Tuning a minibinder against a Nocardia YbaB/EbfC protein

The target is a YbaB/EbfC DNA-binding family protein from Nocardia.

Target sequence: MSTDFETLHETARARLDTLRRLEDSLTALRVTHTDASGAITITVDAGAKLLDIALTQAISEMTPDEFGRALVETAALAARRALAGRAALVTEFNAEMNE

Starting binder sequence: MSKKKKLKKKKGWWKSEAQIKLMAKRILEEANETGAVGDPELLAKIVEAVILAMIKKKAEEEEE

In silico complex, binder last:
């Protein structure tokens, strides 16, 4: 009886700690990607929100059409990597919850 | 061909550090407001709109 209660209490505490670690890891997740030319650097978070767009003078070597395509491709890669990182953290979380 | 269309194909019209930073700021703000990260078609429209607005503003300043 008391052993069963203590086991439930420790299981709940461990799961809350695991959830806290997931939340901390998601909050710290940052993906930075730079396009092939080095002119465009994009940083996103775990929710694929743009945290920064850094552009260099090298974009002056691009037409507006070239710049637009490079920016969109760079952002798409950063977003895909961020969502993959998020998915990996969730997978690790689920594995820990089933230990 | 319109002035805006010719400028979209012209290299080197934006070399000012201030213009580059303003462009990055406007794109970042609009993309986050609309949720365009992860939606390449929407982000492309935002980028085009920002570029055209800056071209229009620069043309107006040169006419002063």

All structures here are computed, and the effects on binding are estimates drawn from them, untested by experiment.

1. The first round applies K10L and N32M to the starting design, the initial parent. Binder loop residue K10 grazes target M62, T63 and P64, while N32, in helix 2, rests against target K49 and L50 and hydrogen-bonds to the L50 backbone. Predicted target engagement is greatly reduced relative to the parent. The variant has no reliable placement on the target. Methionine lacks asparagine's hydrogen-bonding amide, which may contribute.

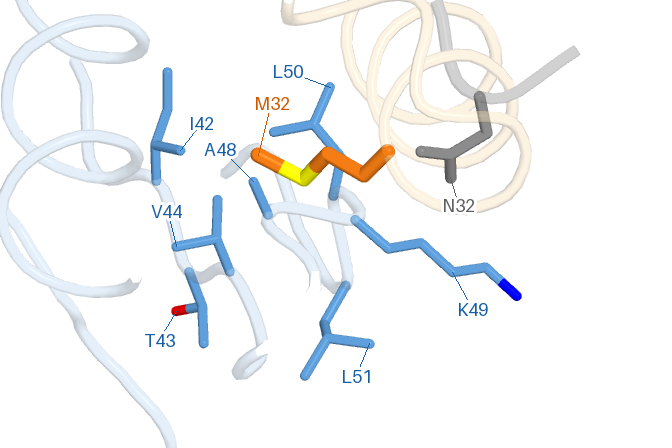
N32M, laid onto the parent's pose near target A48, K49 and L50, with the old side chain gray, the new one orange and target residues blue. Dashes in these pictures mark polar contacts in a single prediction; some don't hold up in repeat predictions, and the text doesn't count them.

2. Here I27L and L43Y are examined. Binder I27, in helix 2, sits against target I53, F67 and L71, and binder L43, in helix 3, meets target V72. Modelled binding is sharply diminished. No dependable bound arrangement emerges. Both swaps reshape hydrophobic contacts, so either could spoil the fit.

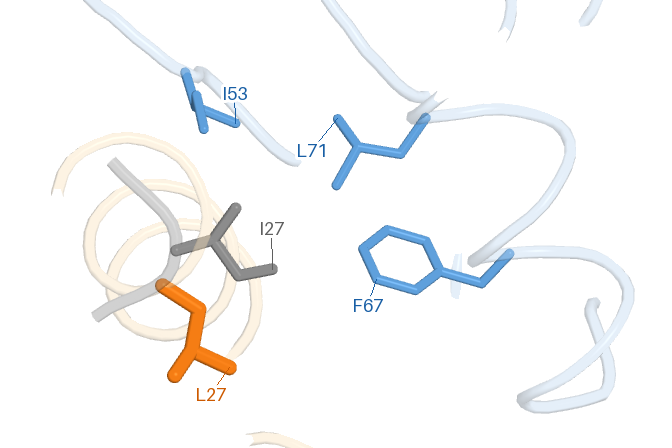
I27L, laid onto the parent's pose beside target I53, F67 and L71.

3. This round pairs K9L with L43Y. Binder K9, in helix 1, brushes target T63, while L43 contacts target V72. In silico, the pair should lower affinity substantially. The binder's position is again uncertain. Since K9 makes so little contact, the larger, more polar tyrosine is the likelier cause.

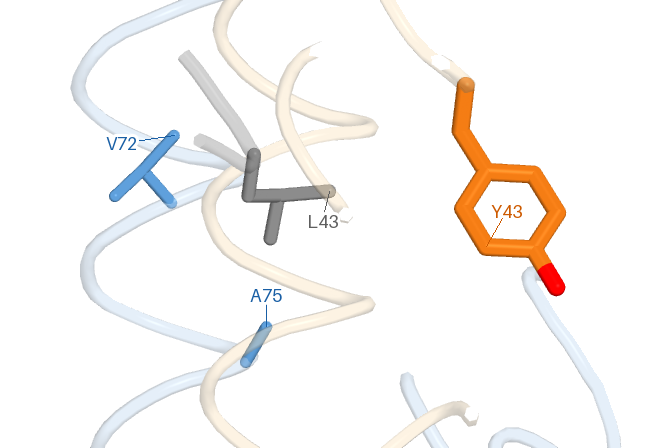
L43Y, laid onto the parent's pose near target V72 and A75.

4. The swaps are K8R and W14S. Binder K8, in helix 1, skims target T63 and D65, and loop residue W14 lies against target P64 and F67. The predicted binding outlook is likely neutral, and the parent is kept. R8 makes no lasting contact and S14 only grazes target S60. However, binder W13 now meets target F67 and hydrogen-bonds to the backbone of target M62, so one tryptophan may cover for the other.

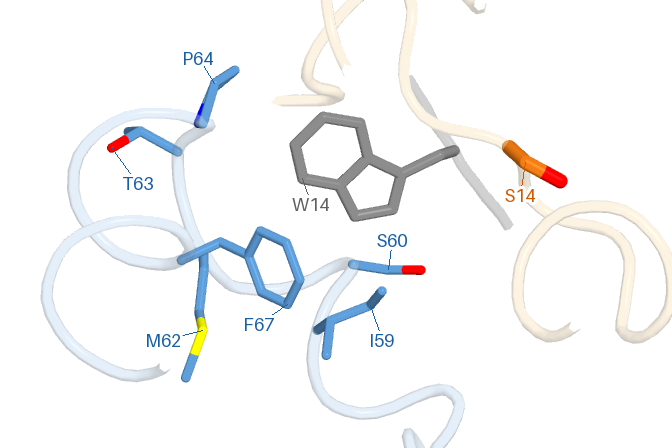
W14S near target S60, M62, P64 and F67.

5. S16N is combined with L43Y. Binder loop residue S16 lightly contacts target Q57, and L43 leans on target V72. For this variant, the computed strength of binding shrinks drastically. No trustworthy complex is obtained. L43Y has now given this result with three different partners, which suggests, without isolating it, that tyrosine fits poorly against the target's small, nonpolar V72.

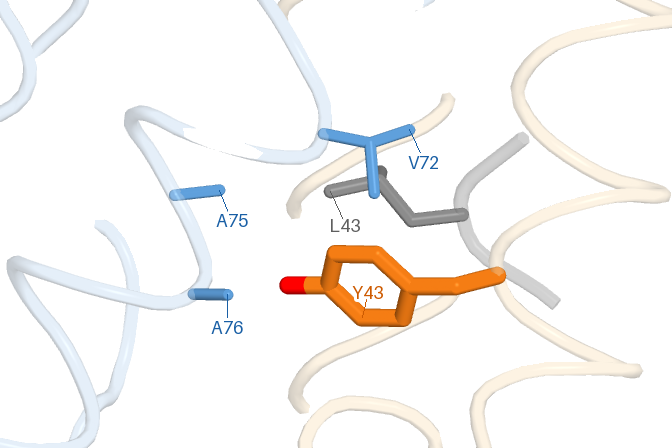
L43Y with target V72, A75 and A76.

6. K8T and K9Y alter neighbors in binder helix 1. Both lysines brush target T63, and K8 also reaches target D65. With these swaps applied, binding is predicted to be roughly maintained, and the parent stays. T8 has no steady partner, while Y9 settles against target P64. Binder W14 leaves that proline and W13 engages target M62 and F67, so the gains and losses plausibly cancel.

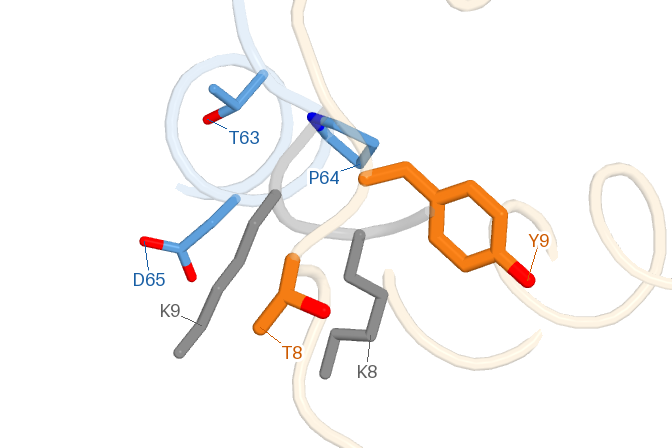
K9Y and K8T near target T63, P64 and D65.

7. This round tries I20D and P40W. Binder I20, in helix 2, nestles against target L55, Q57 and I59, and P40, in helix 3, skims target V72 and A76. Predicted engagement is reduced relative to the parent. W40 spreads over target V72, A75, A76 and A79, but D20 keeps only faint contacts, and binder K15 loses its backbone hydrogen bond to target Q57. Placing a charge beside nonpolar side chains probably costs more than the tryptophan returns.

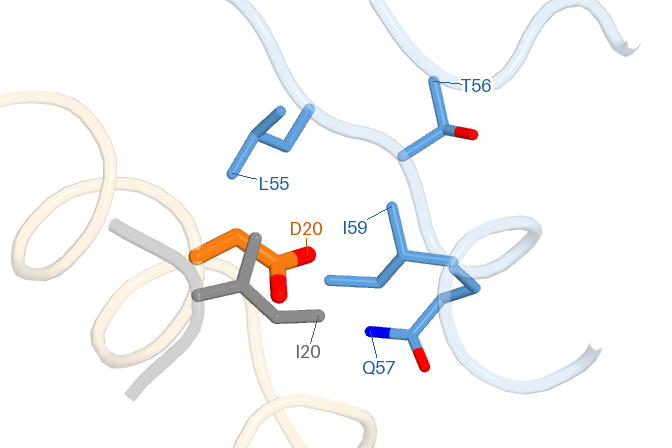
I20D beside target L55, T56, Q57 and I59.

8. Here L7Y and P40V are examined. Binder L7, in helix 1, grazes target P64, as P40 does target V72 and A76. Modelled binding is essentially unaffected, and neither swap is kept. Y7 finds no stable contact, and V40 touches the same residues as lightly as proline. Both positions appear peripheral in this parent.

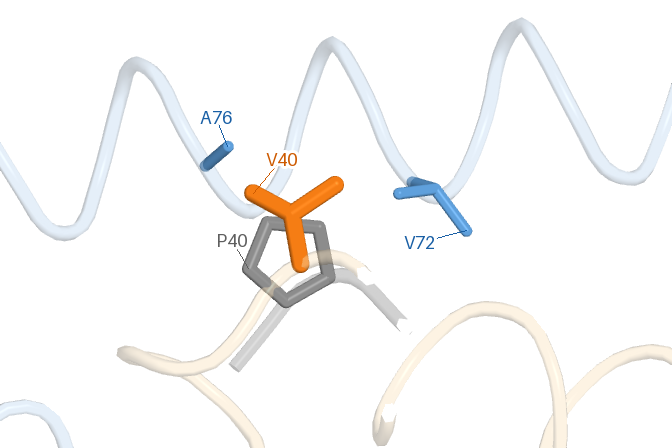
P40V near target V72 and A76.

9. The swaps are K10R and A24H. Binder K10 brushes target M62 through P64, and A24, in helix 2, fits against target I53 and L55. In silico, the pair should lower affinity severely. R10 behaves much like lysine. H24 hydrogen-bonds to target D52 and the I53 backbone, yet binder I27 loses target F67 and K15 loses its bond to target Q57. The polar ring may unsettle nearby packing by more than its hydrogen bonds repay.

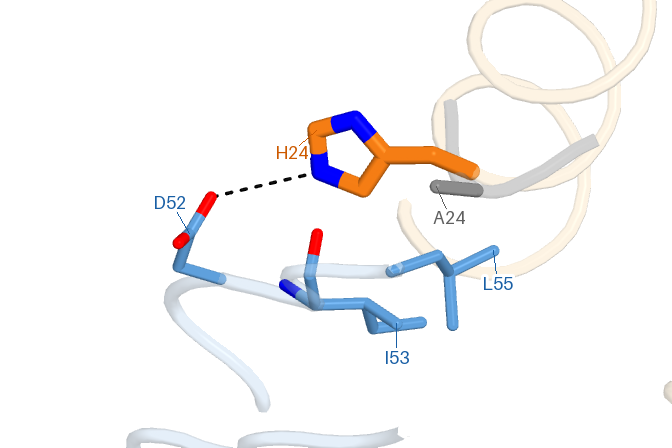
A24H with target D52, I53 and L55.

10. K10F and L28F introduce two aromatic rings. Binder K10 lies at the fringe of the interface, while L28, in helix 2, rests on target L50, D52 and I53. The predicted binding outlook is strongly negative. F10 has no steady contact. F28 keeps leucine's partners and adds target L51, but binder N32 and V37 lose their packing against target K49 and A48, respectively. In this pose, the ring may displace its neighbors, although K10F could share the blame.

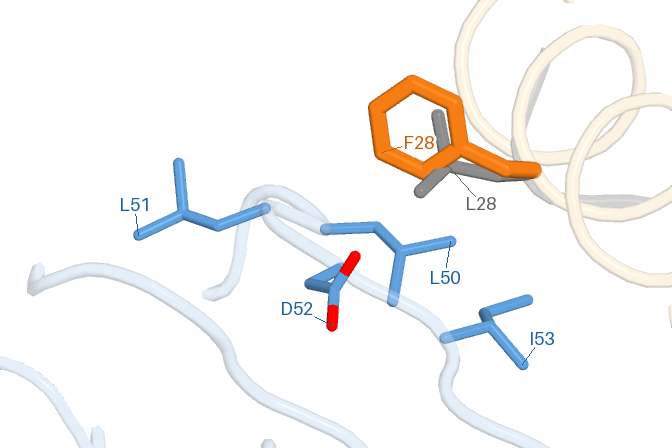
L28F against target L50, L51, D52 and I53.

11. N32Y is paired with I51V. Binder N32 contacts target K49 and bonds to the L50 backbone, and I51, in helix 3, covers target P64 and F67. For this variant, the expected strength of binding shrinks greatly. The binder shifts, Y32 lies against target A48 and K49 without the hydrogen bond, and V51 retains only target P64. Losing a polar anchor and shortening a hydrophobic side chain could each contribute.

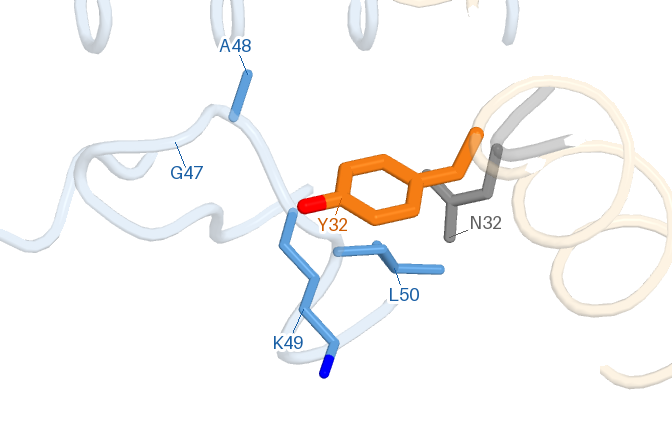
N32Y near target G47, A48, K49 and L50, with the old binder laid onto the new pose.

12. This round makes K9N and V47A. Binder K9 grazes target T63, and V47, in helix 3, presses on target F67 and L71. With both applied, binding is predicted to be reduced. N9 makes only glancing contacts, and A47 loses target F67 and scarcely reaches L71. Alanine is probably too small to fill this part of the hydrophobic interface.

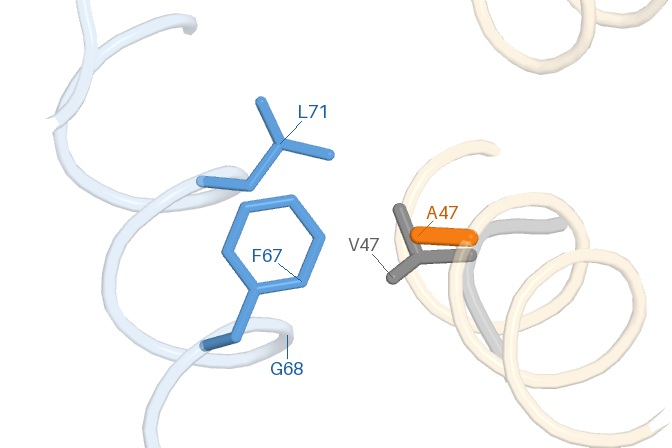
V47A beside target F67, G68 and L71.

13. The swaps are K8L and L28I. Binder K8 skims target T63 and D65, and L28 contacts target L50, D52 and I53. Predicted engagement is improved, and this variant becomes the parent. I28 keeps the same partners, while L8 forms a backbone-to-backbone hydrogen bond with target D65. Binder K9 gains a salt bridge to that aspartate, and K11 and W13 bond to the backbones of target E61 and M62, although contacts with target Q57 are lost. Leucine's side chain cannot hydrogen-bond, so any benefit from it may lie in reseating helix 1 and the loop. The two swaps' contributions cannot be separated.

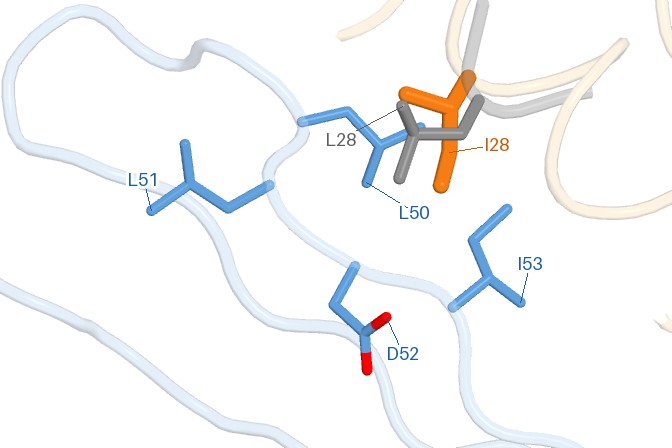
L28I against target L50, L51, D52 and I53.

14. Here L7F and A24L are examined. In the new parent, binder L7 brushes target P64 and A24 meets target I53. Modelled binding is little changed, so the parent stands. F7 rests on target P64 and L24 spans target I53 and L55, but binder I20 loses target L55 and I59. Position 24 seems able to accept a larger aliphatic group, apparently trading one contact for another.

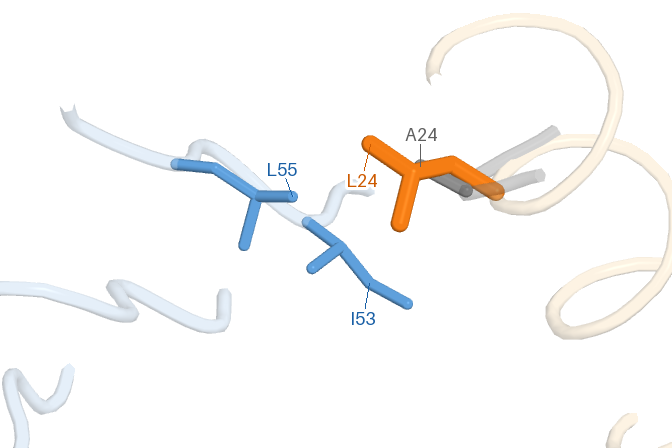
A24L with target I53 and L55.

15. K10E is combined with I28Y. Binder K10 grazes target T63 and P64, and I28 lies on target L50, D52 and I53. In silico, the pair should raise affinity, and both swaps pass into the parent. E10 remains marginal. Y28 lies among target V44, L50 and A75 and hydrogen-bonds to the A48 backbone. Binder K11 gains a salt bridge with target E61, I20 reaches target F67, and K21 bonds to the backbone of target I53. Tyrosine offers a ring for packing plus a hydroxyl, which may explain the contrast with phenylalanine in round 10, although the parent and the partner swap also differ.

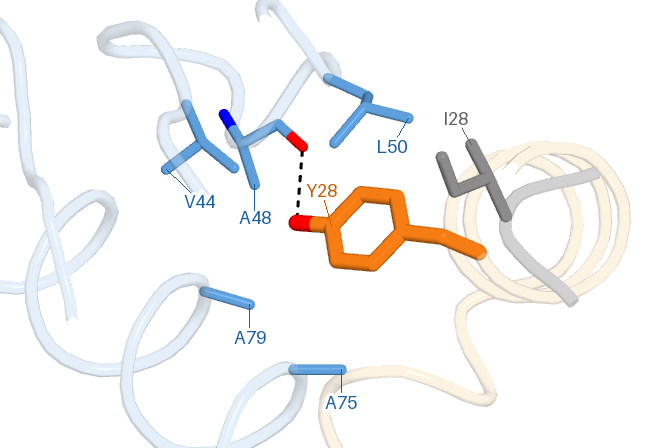
I28Y among target V44, A48, L50 and A75, with the old binder laid onto the new pose.

16. This round tries L8H and A44E. Binder L8 holds the backbone bond to target D65, and A44, in helix 3, just reaches target V72. The predicted binding outlook is strongly negative. The pose moves, H8 only skims target P64 and D65, and the new contacts of binder K11, I20 and K21 disappear. E44 stays near target V72, where a charge is probably unwelcome, but either swap could drive the movement.

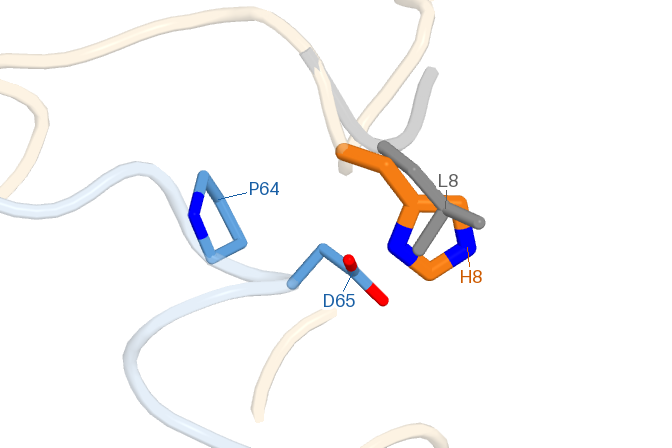
L8H near target P64 and D65.

17. E17D and I51V each shorten a side chain. Binder E17, in helix 2, brushes target L55, and I51 sits against target P64. For this variant, the computed strength of binding shrinks sharply. D17 grazes target L55 and I59, V51 still meets target P64, and binder W13 loses its bond to the backbone of target M62. These modest changes do not explain so large a drop.

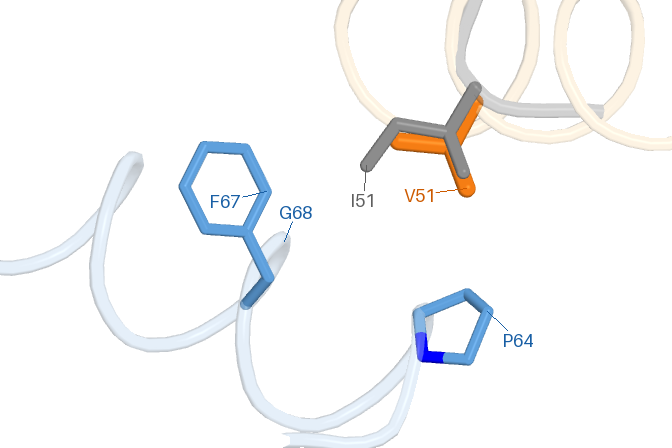
I51V beside target P64, F67 and G68.

The best design overall comes from round 15. It carries K8L, K10E and L28Y relative to the start, and it is predicted to bind far better, with a confidently modelled interface.

Final binder sequence: MSKKKKLLKEKGWWKSEAQIKLMAKRIYEEANETGAVGDPELLAKIVEAVILAMIKKKAEEEEE

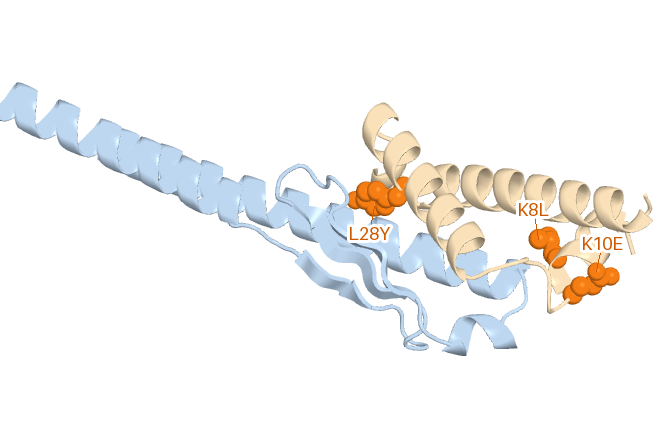
The final complex, with the target pale blue, the binder pale orange and the side chains that differ from the start as orange spheres.

The predictions favor a binder that covers the target's nonpolar helical face. Binder W13, I20 and M23 gather around target F67, A24 and V47 meet target L71, L43 and V47 meet target V72, I51 and I55 cover target P64, and V37 reaches target A75 and A79. These positions appear to need hydrophobic side chains of matched size, with alanine or leucine acceptable at 24.

Around that core, the predictions favor hydrogen bonds to the target's backbone. Binder Y28 and N32 both bond to target A48, with the tyrosine ring lying among target V44, L50 and A75. Binder K21 bonds to target I53, W13 to target M62, and the L8 backbone to target D65, while K11 supplies a positive charge for target E61.

The predictions disfavor tyrosine at binder position 43, histidine at 24, phenylalanine at 28, methionine or tyrosine at 32, and smaller side chains at 47 and 51. Acidic residues at 20 and 44 and histidine at 8 are also suspect. Every swap is tested with a partner, so each preference is an inference, best supported for the recurring L43Y and I51V.